Side-chain choices in a minibinder for a bacterial winged helix-turn-helix regulator

The starting design is an 89-residue helical minibinder that rests its first, third and fourth helices against the target, a bacterial winged helix-turn-helix transcriptional regulator. Nothing here is measured: the structures and binding effects are all computational predictions.

Target sequence: MEAVLKAIAAPRRRQILALVRDGELSAGEIAEHFDVTRPAVSQHLTVLKEAGLVSERRNGTRRLYRARPEGLGELKAFFEEFWDERLDALKREAEREERAKRGSSRAGN

Starting binder sequence: SSLREMESEVLKKILEAEDAEEAYRYLRAALERALRENPKITDREGRFILRKLEVISEGMKGYSDAFKILFLLFAAERLFDEAKRLARR

Computed backbone of the complex, before any changes:
């Protein structure tokens, strides 16, 4: 968990991960997309790969990178639980207000 | 612009944000605009969507900026999905 969060702390690494989510790109292609140097992208890709967030595949003399969906799996599960837990109290409060409204509209004489 | 376009714009801004406070401000502003431009969403429903964002932001206290920014991306998709459902009624 901490390794993943450290790897995505830099905005550029988040952008790279988003770029290679649905397809494979080389370091050169990623560098062209962001108009940055290839060595700078390669350093980012090393960090992402060591955190398990991208996978590398050789195609001839090129290395192609793609996001590993499994690399964010624990974080996504945590987010879903975090969302539900934090909003449960709000949901219960809204339901209590709705019951109170129905109760207050019942006039006794 | 459509709710899909507003969502796409804000996701990009959150993704590029330097810290969580900036990401939060982008998301809140985008939701406020979305609610203003979609009159099928009632004032009460809009306030509830914004209240969810506030509760989430409070719940993130003590977490790293990286955690908060990623969670705000997750939250943006959920809150815009809710707004889209309400706008389509």
């Amino acid at each position: 968990m901490e390794a993943v969060l450290k790897a995505i702390a830099a905005p550029r690494r988040r952008q790279i991960l988003a770029l290679v989510r649905d397809g494979e790109l080389s370091a050169g292609e990623i560098a062209e997309h962001f108009d940055v140097t290839r060595p700078a992208v390669s350093q980012h890709l090393t960090v992402l790969k060591e955190a398990g967030l991208v996978s590398e595949r050789r195609n001839g003399t090129r290395r192609l990178y793609r996001a590993r969906p499994e690399g964010l799996g624990e974080l996504k599960a945590f987010f879903e639980e975090f969302w539900d837990e934090r909003l449960d109290a709000l949901k219960r409060e809204a339901e209590r207000e709705e019951r109170a409204k129905r109760g207050s509209s019942r006039a006794g004489n | 612009s459509s709710l899909r376009e507003m969502e796409s714009e804000v996701l990009k801004k959150i993704l590029e944000a330097e810290d969580a406070e900036e990401a939060y401000r982008y998301l809140r502003a985008a939701l406020e605009r979305a609610l203003r431009e979609n009159p099928k969403i009632t004032d009460r429903e809009g306030r509830f969507i914004l209240r969810k964002l506030e509760v989430i932001s409070e719940g993130m206290k003590g977490y790293s900026d990286a955690f908060k920014i990623l969670f705000l991306l997750f939250a943006a998709e959920r809150l815009f999905d809710e707004a889209k459902r309400l706008a389509r009624r």

Binder helix 1 and the following loop sit by target R14, Q15 and A18. Helix 3 runs along the target from F82 to E98, while helix 4 covers a hydrophobic surface that includes target L5, I8, A9, F79 and W83. Each candidate is built on and compared with the working design, meaning the best so far.

The first candidate changes E to L at position 16 and is predicted to perform on par with the starting design. Either side chain lies against target Q15 from the end of helix 1, so the charge seems to matter little. E16 stays.

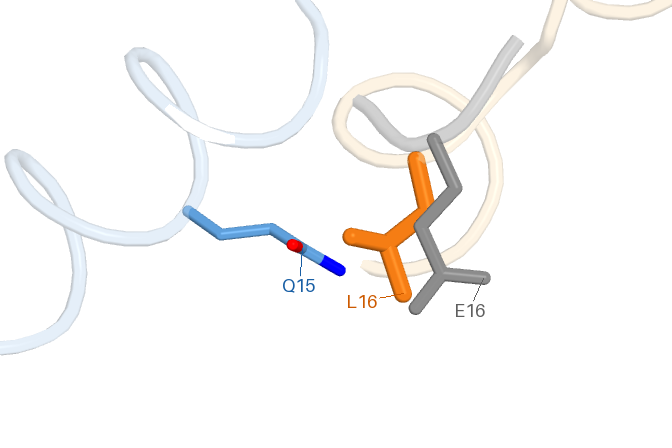
E to L at position 16 beside target Q15, with the old side chain gray, the new one orange and the target blue. The close-ups each come from a single predicted structure, whose polar contacts are dashed; the description keeps to bonds found in a majority of the models.

With A to L at position 66, the prediction comes out worse. This helix 4 alanine sits against target A9. Leucine also reaches target L5, but binder F67 loses L5 and binder I69 loses target R14. The extra bulk probably displaces its neighbors, and A66 is kept.

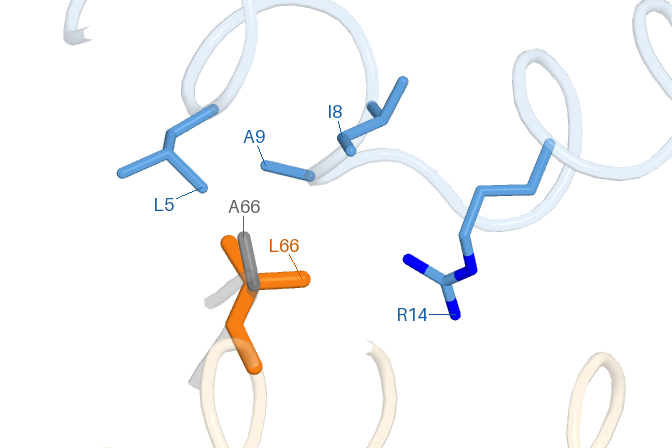
A to L at position 66, with target L5, I8, A9 and R14.

Following E to D at position 18, the binder is expected to hold about as strongly as before. The loop glutamate has no consistent partner, and aspartate only grazes target P11. A salt bridge appears between binder R51 and target E93 without evident benefit, so the mutation is left out.

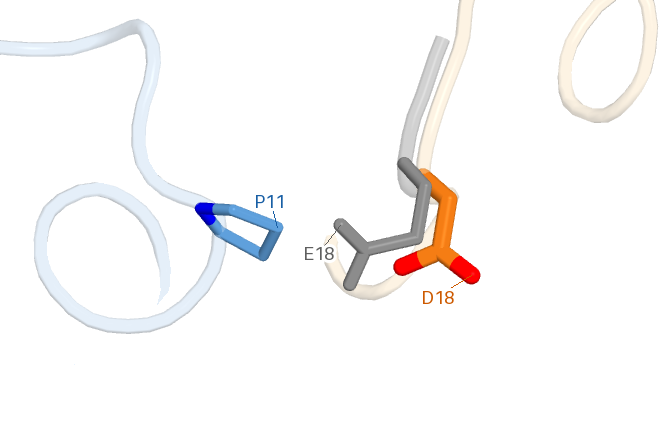
E to D at position 18, with target P11.

Changing Y to E at position 63 strengthens the modelled complex. The tyrosine, in the loop before helix 4, lies on target F78 and F82, whereas glutamate makes no lasting contact. Elsewhere, binder L11, E16 and A66 pick up target R21, A18 and L5 respectively, while binder L15 and F67 lose some packing. The binder may settle better without the ring, though the local contacts alone don't explain the gain. This becomes the working design.

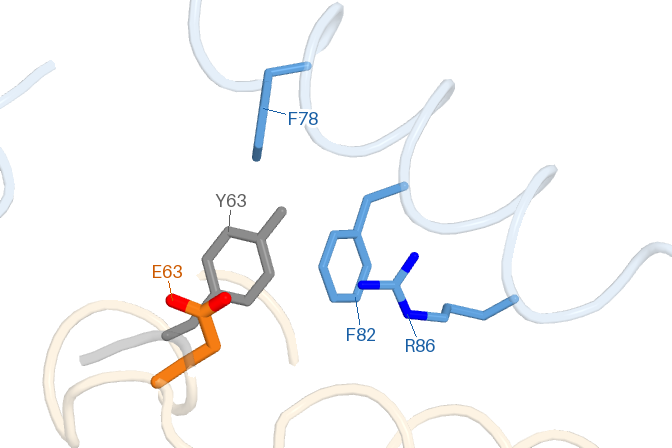
Y to E at position 63, with target F78, F82 and R86.

The next candidate combines M to F at position 60 with A to V at position 66. All told, it is predicted to bind more weakly. Position 60 keeps target F82, while valine holds target I8 and A9 but loses the alanine's contact with L5. Crowding at 66 would fit the leucine result, but this pair cannot assign blame. Neither mutation is kept.

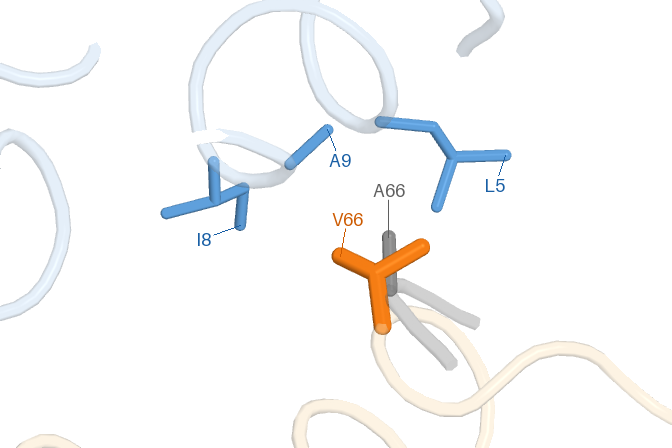
A to V at position 66, with target L5, I8 and A9.

Set against the working design, F to W at position 48 gives a roughly equivalent predicted binder. Both rings reach from helix 3 to target L90 and A94, and binder F74 slips off target K76. The larger ring finds no new partner, and F48 remains.

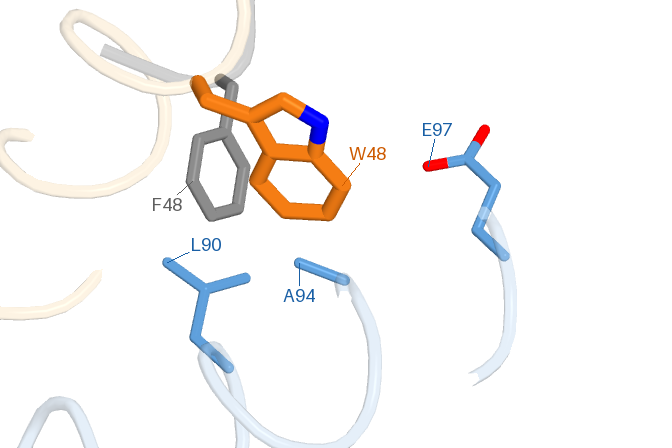
F to W at position 48, with target L90, A94 and E97.

R to E at position 44 also performs about level in the prediction. Here the helix 3 arginine pairs with target E97 but lies near the like charge of target K101. Glutamate pairs with K101 instead. With both charges on offer, this stretch apparently accepts either, and R44 is retained.

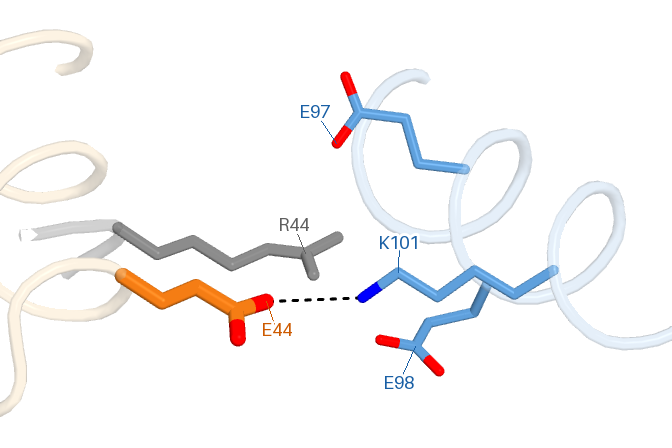
R to E at position 44, with target E97, E98 and K101.

For A to W at position 17, the computed result is worse. The loop's backbone hydrogen bond to target R14 survives, and binder L15 and E18 gain packing on target R14 and P11. However, binder L11, E16 and A66 let go of target R21, A18 and L5. Accommodating the ring may shift the binder, so alanine stays.

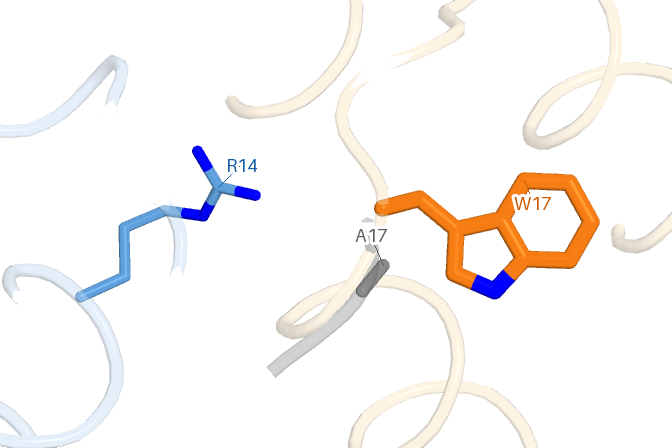
A to W at position 17, with target R14.

After L to R at position 15 together with L to F at position 70, predicted binding is weaker. Both new side chains keep the old partners and add packing against target R14, and binder E16 hydrogen bonds to target Q15. Yet binder L11, E16 and A66 lose the same contacts as in the previous candidate. A positive charge beside target R14 or a bulky ring on helix 4 could be responsible, and both are dropped.

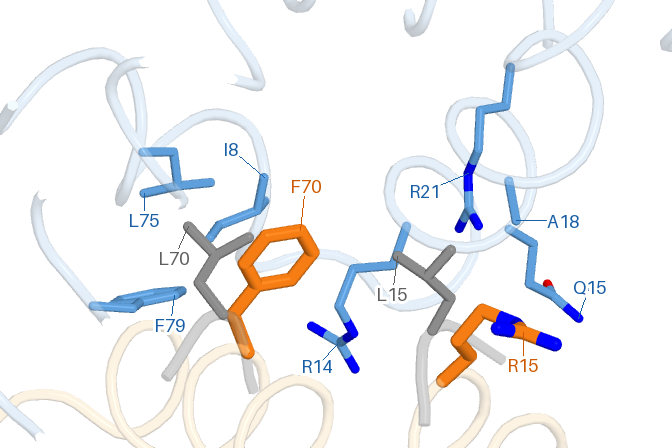
L to R at position 15 and L to F at position 70, with target I8, R14, Q15, A18, R21, L75 and F79.

With E to W at position 18, the modelled complex is about as stable as before. Glutamate now just brushes target P11 and R14, whereas tryptophan rests on P11 and makes a backbone hydrogen bond to R14. Binder L15 gains packing on target R14 as binder F74 loses target K76. Closer contact at this loop seems to buy little, and the working design stands.

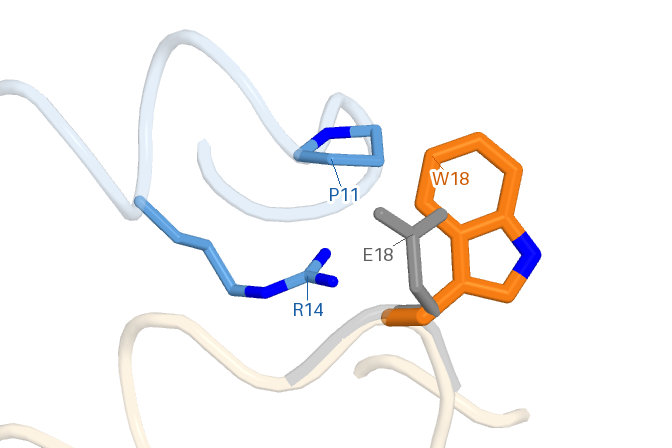
E to W at position 18, with target P11 and R14.

Taken together, K to D at position 12 and A to M at position 66 give far weaker predicted binding. Aspartate forfeits the lysine's salt bridge to target D22, and methionine keeps target A9 while losing L5 and I8. Binder F67 picks up target L5, but helix 1 loosens: L11 leaves target R21, and L15 loses target A18 and its backbone hydrogen bond to R14. Charge reversal and crowding could both contribute. Neither mutation goes forward.

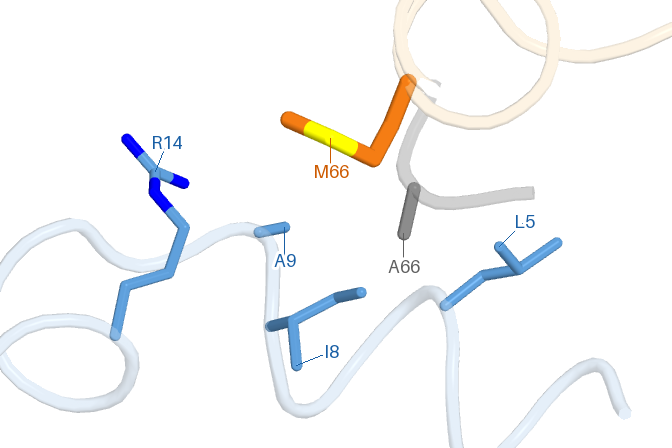
A to M at position 66, with target L5, I8, A9 and R14.

M to F at position 60, alone this time, is predicted to be about equivalent to the working design. Either residue touches target F82, and binder I56 adds target R86. This points to the valine at 66 as the likely problem in the earlier pair. M60 stays.

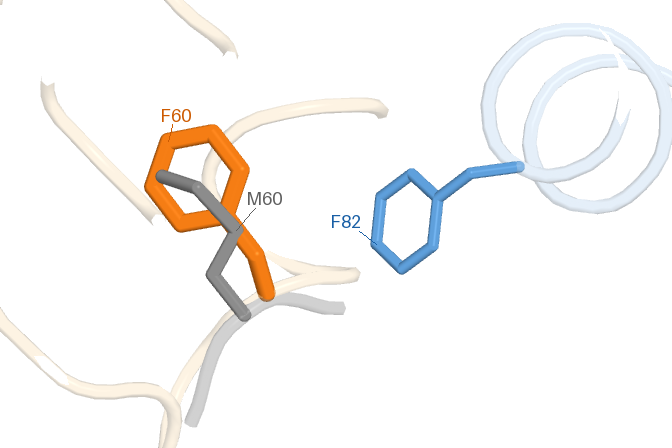
M to F at position 60, with target F82.

Against the target, R to K at position 78 is predicted to perform better. Both residues lean from helix 4 onto target W83, but lysine also forms a salt bridge with target E80, while binder F74 gives up target K76. The shorter side chain plausibly fits this spot more comfortably. K78 joins E63 in the working design.

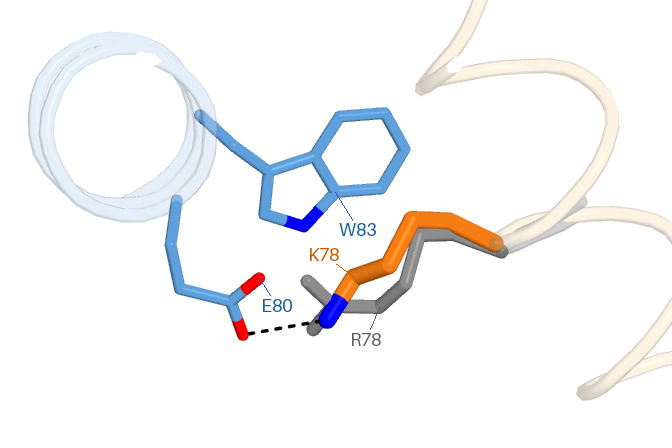
R to K at position 78, with target E80 and W83.

For F to M at position 67, the computed comparison is about even. The helix 4 ring contacts target F78, F79 and F82, whereas methionine turns to target L5 and L75. Binder I56 and F74 gain target F82 and K76, and binder A66 loses target L5. This looks like one set of hydrophobic contacts traded for another, and the working design is unchanged.

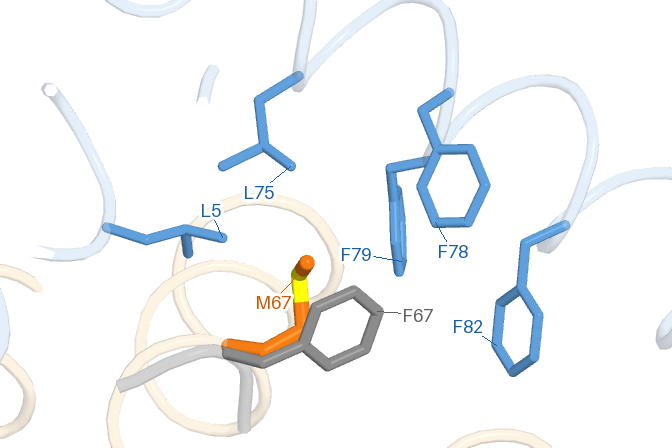
F to M at position 67, with target L5, L75, F78, F79 and F82.

Following E to Q at position 18 plus K to I at position 78, expected binding is much as before. Position 18 still only skims target R14. Isoleucine loses the bridge to target E80 but touches both F79 and W83, and nearby packing rearranges, with binder F67 leaving its aromatic partners. Hydrophobic contact may substitute for the charge pair, which seems not to be essential. The pair is not adopted.

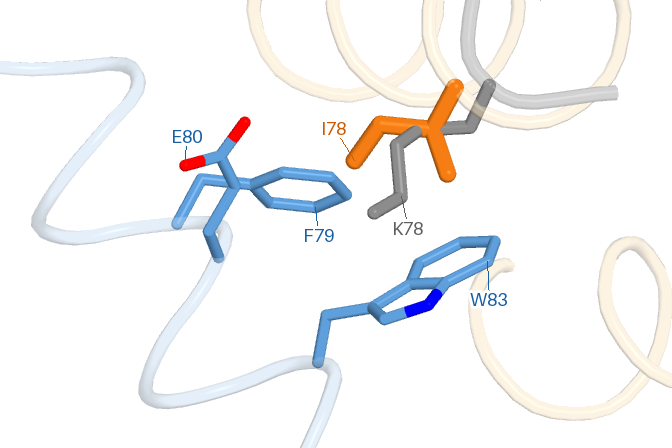
K to I at position 78, with target F79, E80 and W83.

Changing F to K at position 74 weakens the modelled complex greatly. Phenylalanine spans target F79, E80 and W83 from helix 4, and lysine retains only F79. Contacts shift elsewhere too, with binder L11 and E16 losing target R21 and A18. The likely cost is replacing a broad ring with a charge on an aromatic surface. F74 stays.

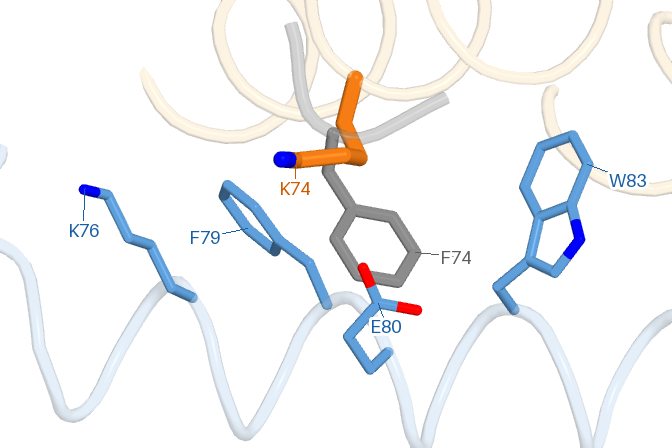
F to K at position 74, with target K76, F79, E80 and W83.

Another candidate pairs Y to R at position 26 with F to M at position 67. Overall, it is predicted to bind more strongly. Position 26, on helix 2, has no stable target contact before or after. Methionine keeps target F79 and exchanges F78 and F82 for L5. Binder L15 gains packing on target R14, binder E18 a backbone hydrogen bond to it, and binder V55 contact with target L90, while binder F71 loses target W83. Since methionine alone was neutral, R26 presumably helps indirectly, by itself or in combination, though the contacts don't show how. Both enter the working design.

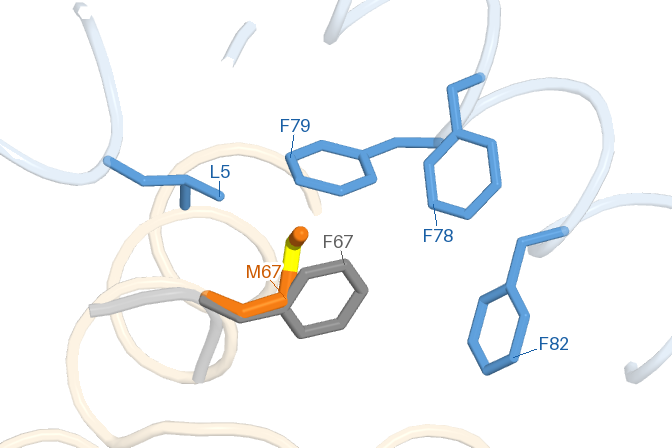
F to M at position 67, with target L5, F78, F79 and F82.

Compared with that design, L to F at position 70 makes a weaker predicted binder. Leucine sits on target I8 and F79. The ring keeps I8 but leaves F79 for target R14, L72 and L75, and binder L15, E18 and A66 lose contacts with target L17, R14 and A9. Leucine's smaller shape seems the better fit, and it is kept.

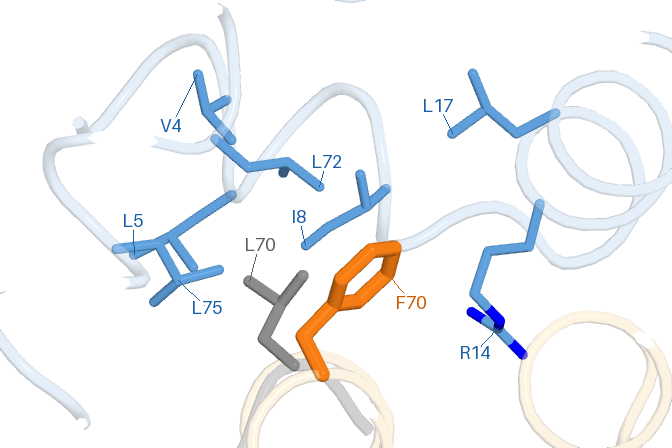
L to F at position 70, with target V4, L5, I8, R14, L17, L72 and L75.

L to W at position 15 is predicted to perform worse than the working design. Tryptophan preserves leucine's contacts with target R14, L17 and A18 and adds I8. Helix 4 gains some packing, but binder S8 and E18 lose their hydrogen bonds to target R21 and R14, and binder F74 loses target E80. The large ring probably pushes these partners apart, so L15 remains.

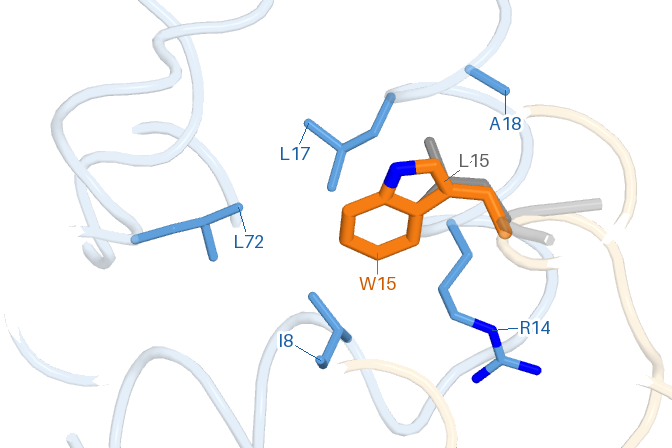
L to W at position 15, with target I8, R14, L17, A18 and L72.

The best design overall carries Y to R at position 26, Y to E at position 63, F to M at position 67 and R to K at position 78. It is predicted to bind far better than the start, with a confidently modelled interface.

Final binder sequence: SSLREMESEVLKKILEAEDAEEAYRRLRAALERALRENPKITDREGRFILRKLEVISEGMKGESDAMKILFLLFAAEKLFDEAKRLARR

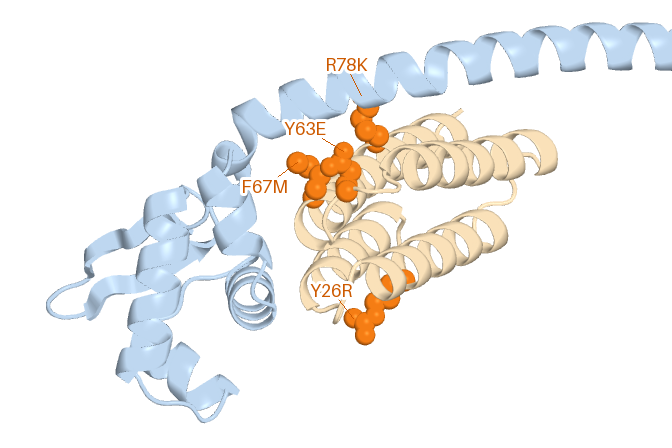
The final complex, with the target pale blue, the binder pale orange and side chains that differ from the start as orange spheres.

The predictions favor a hydrophobic binder face over target I8, F79 and W83, with an aromatic F74, leucine at 70 and a small alanine at 66. Every candidate with something larger at 66 fares worse. Beside target E80 and W83, lysine at 78 is preferred to arginine, and isoleucine appears tolerated. Binder V55, I56 and F71 add further hydrophobic packing, though they go untested.

Around target R14, the models favor leucine at binder position 15 and alanine at 17, both making backbone hydrogen bonds. They also prefer glutamate to tyrosine at 63, and R26 together with M67, while binder positions 16, 18, 44, 48 and 60 tolerate the mutations tried. What they disfavor is lysine at 74, extra bulk at 15, 17, 66 or 70, and possibly an acid at 12 facing target D22.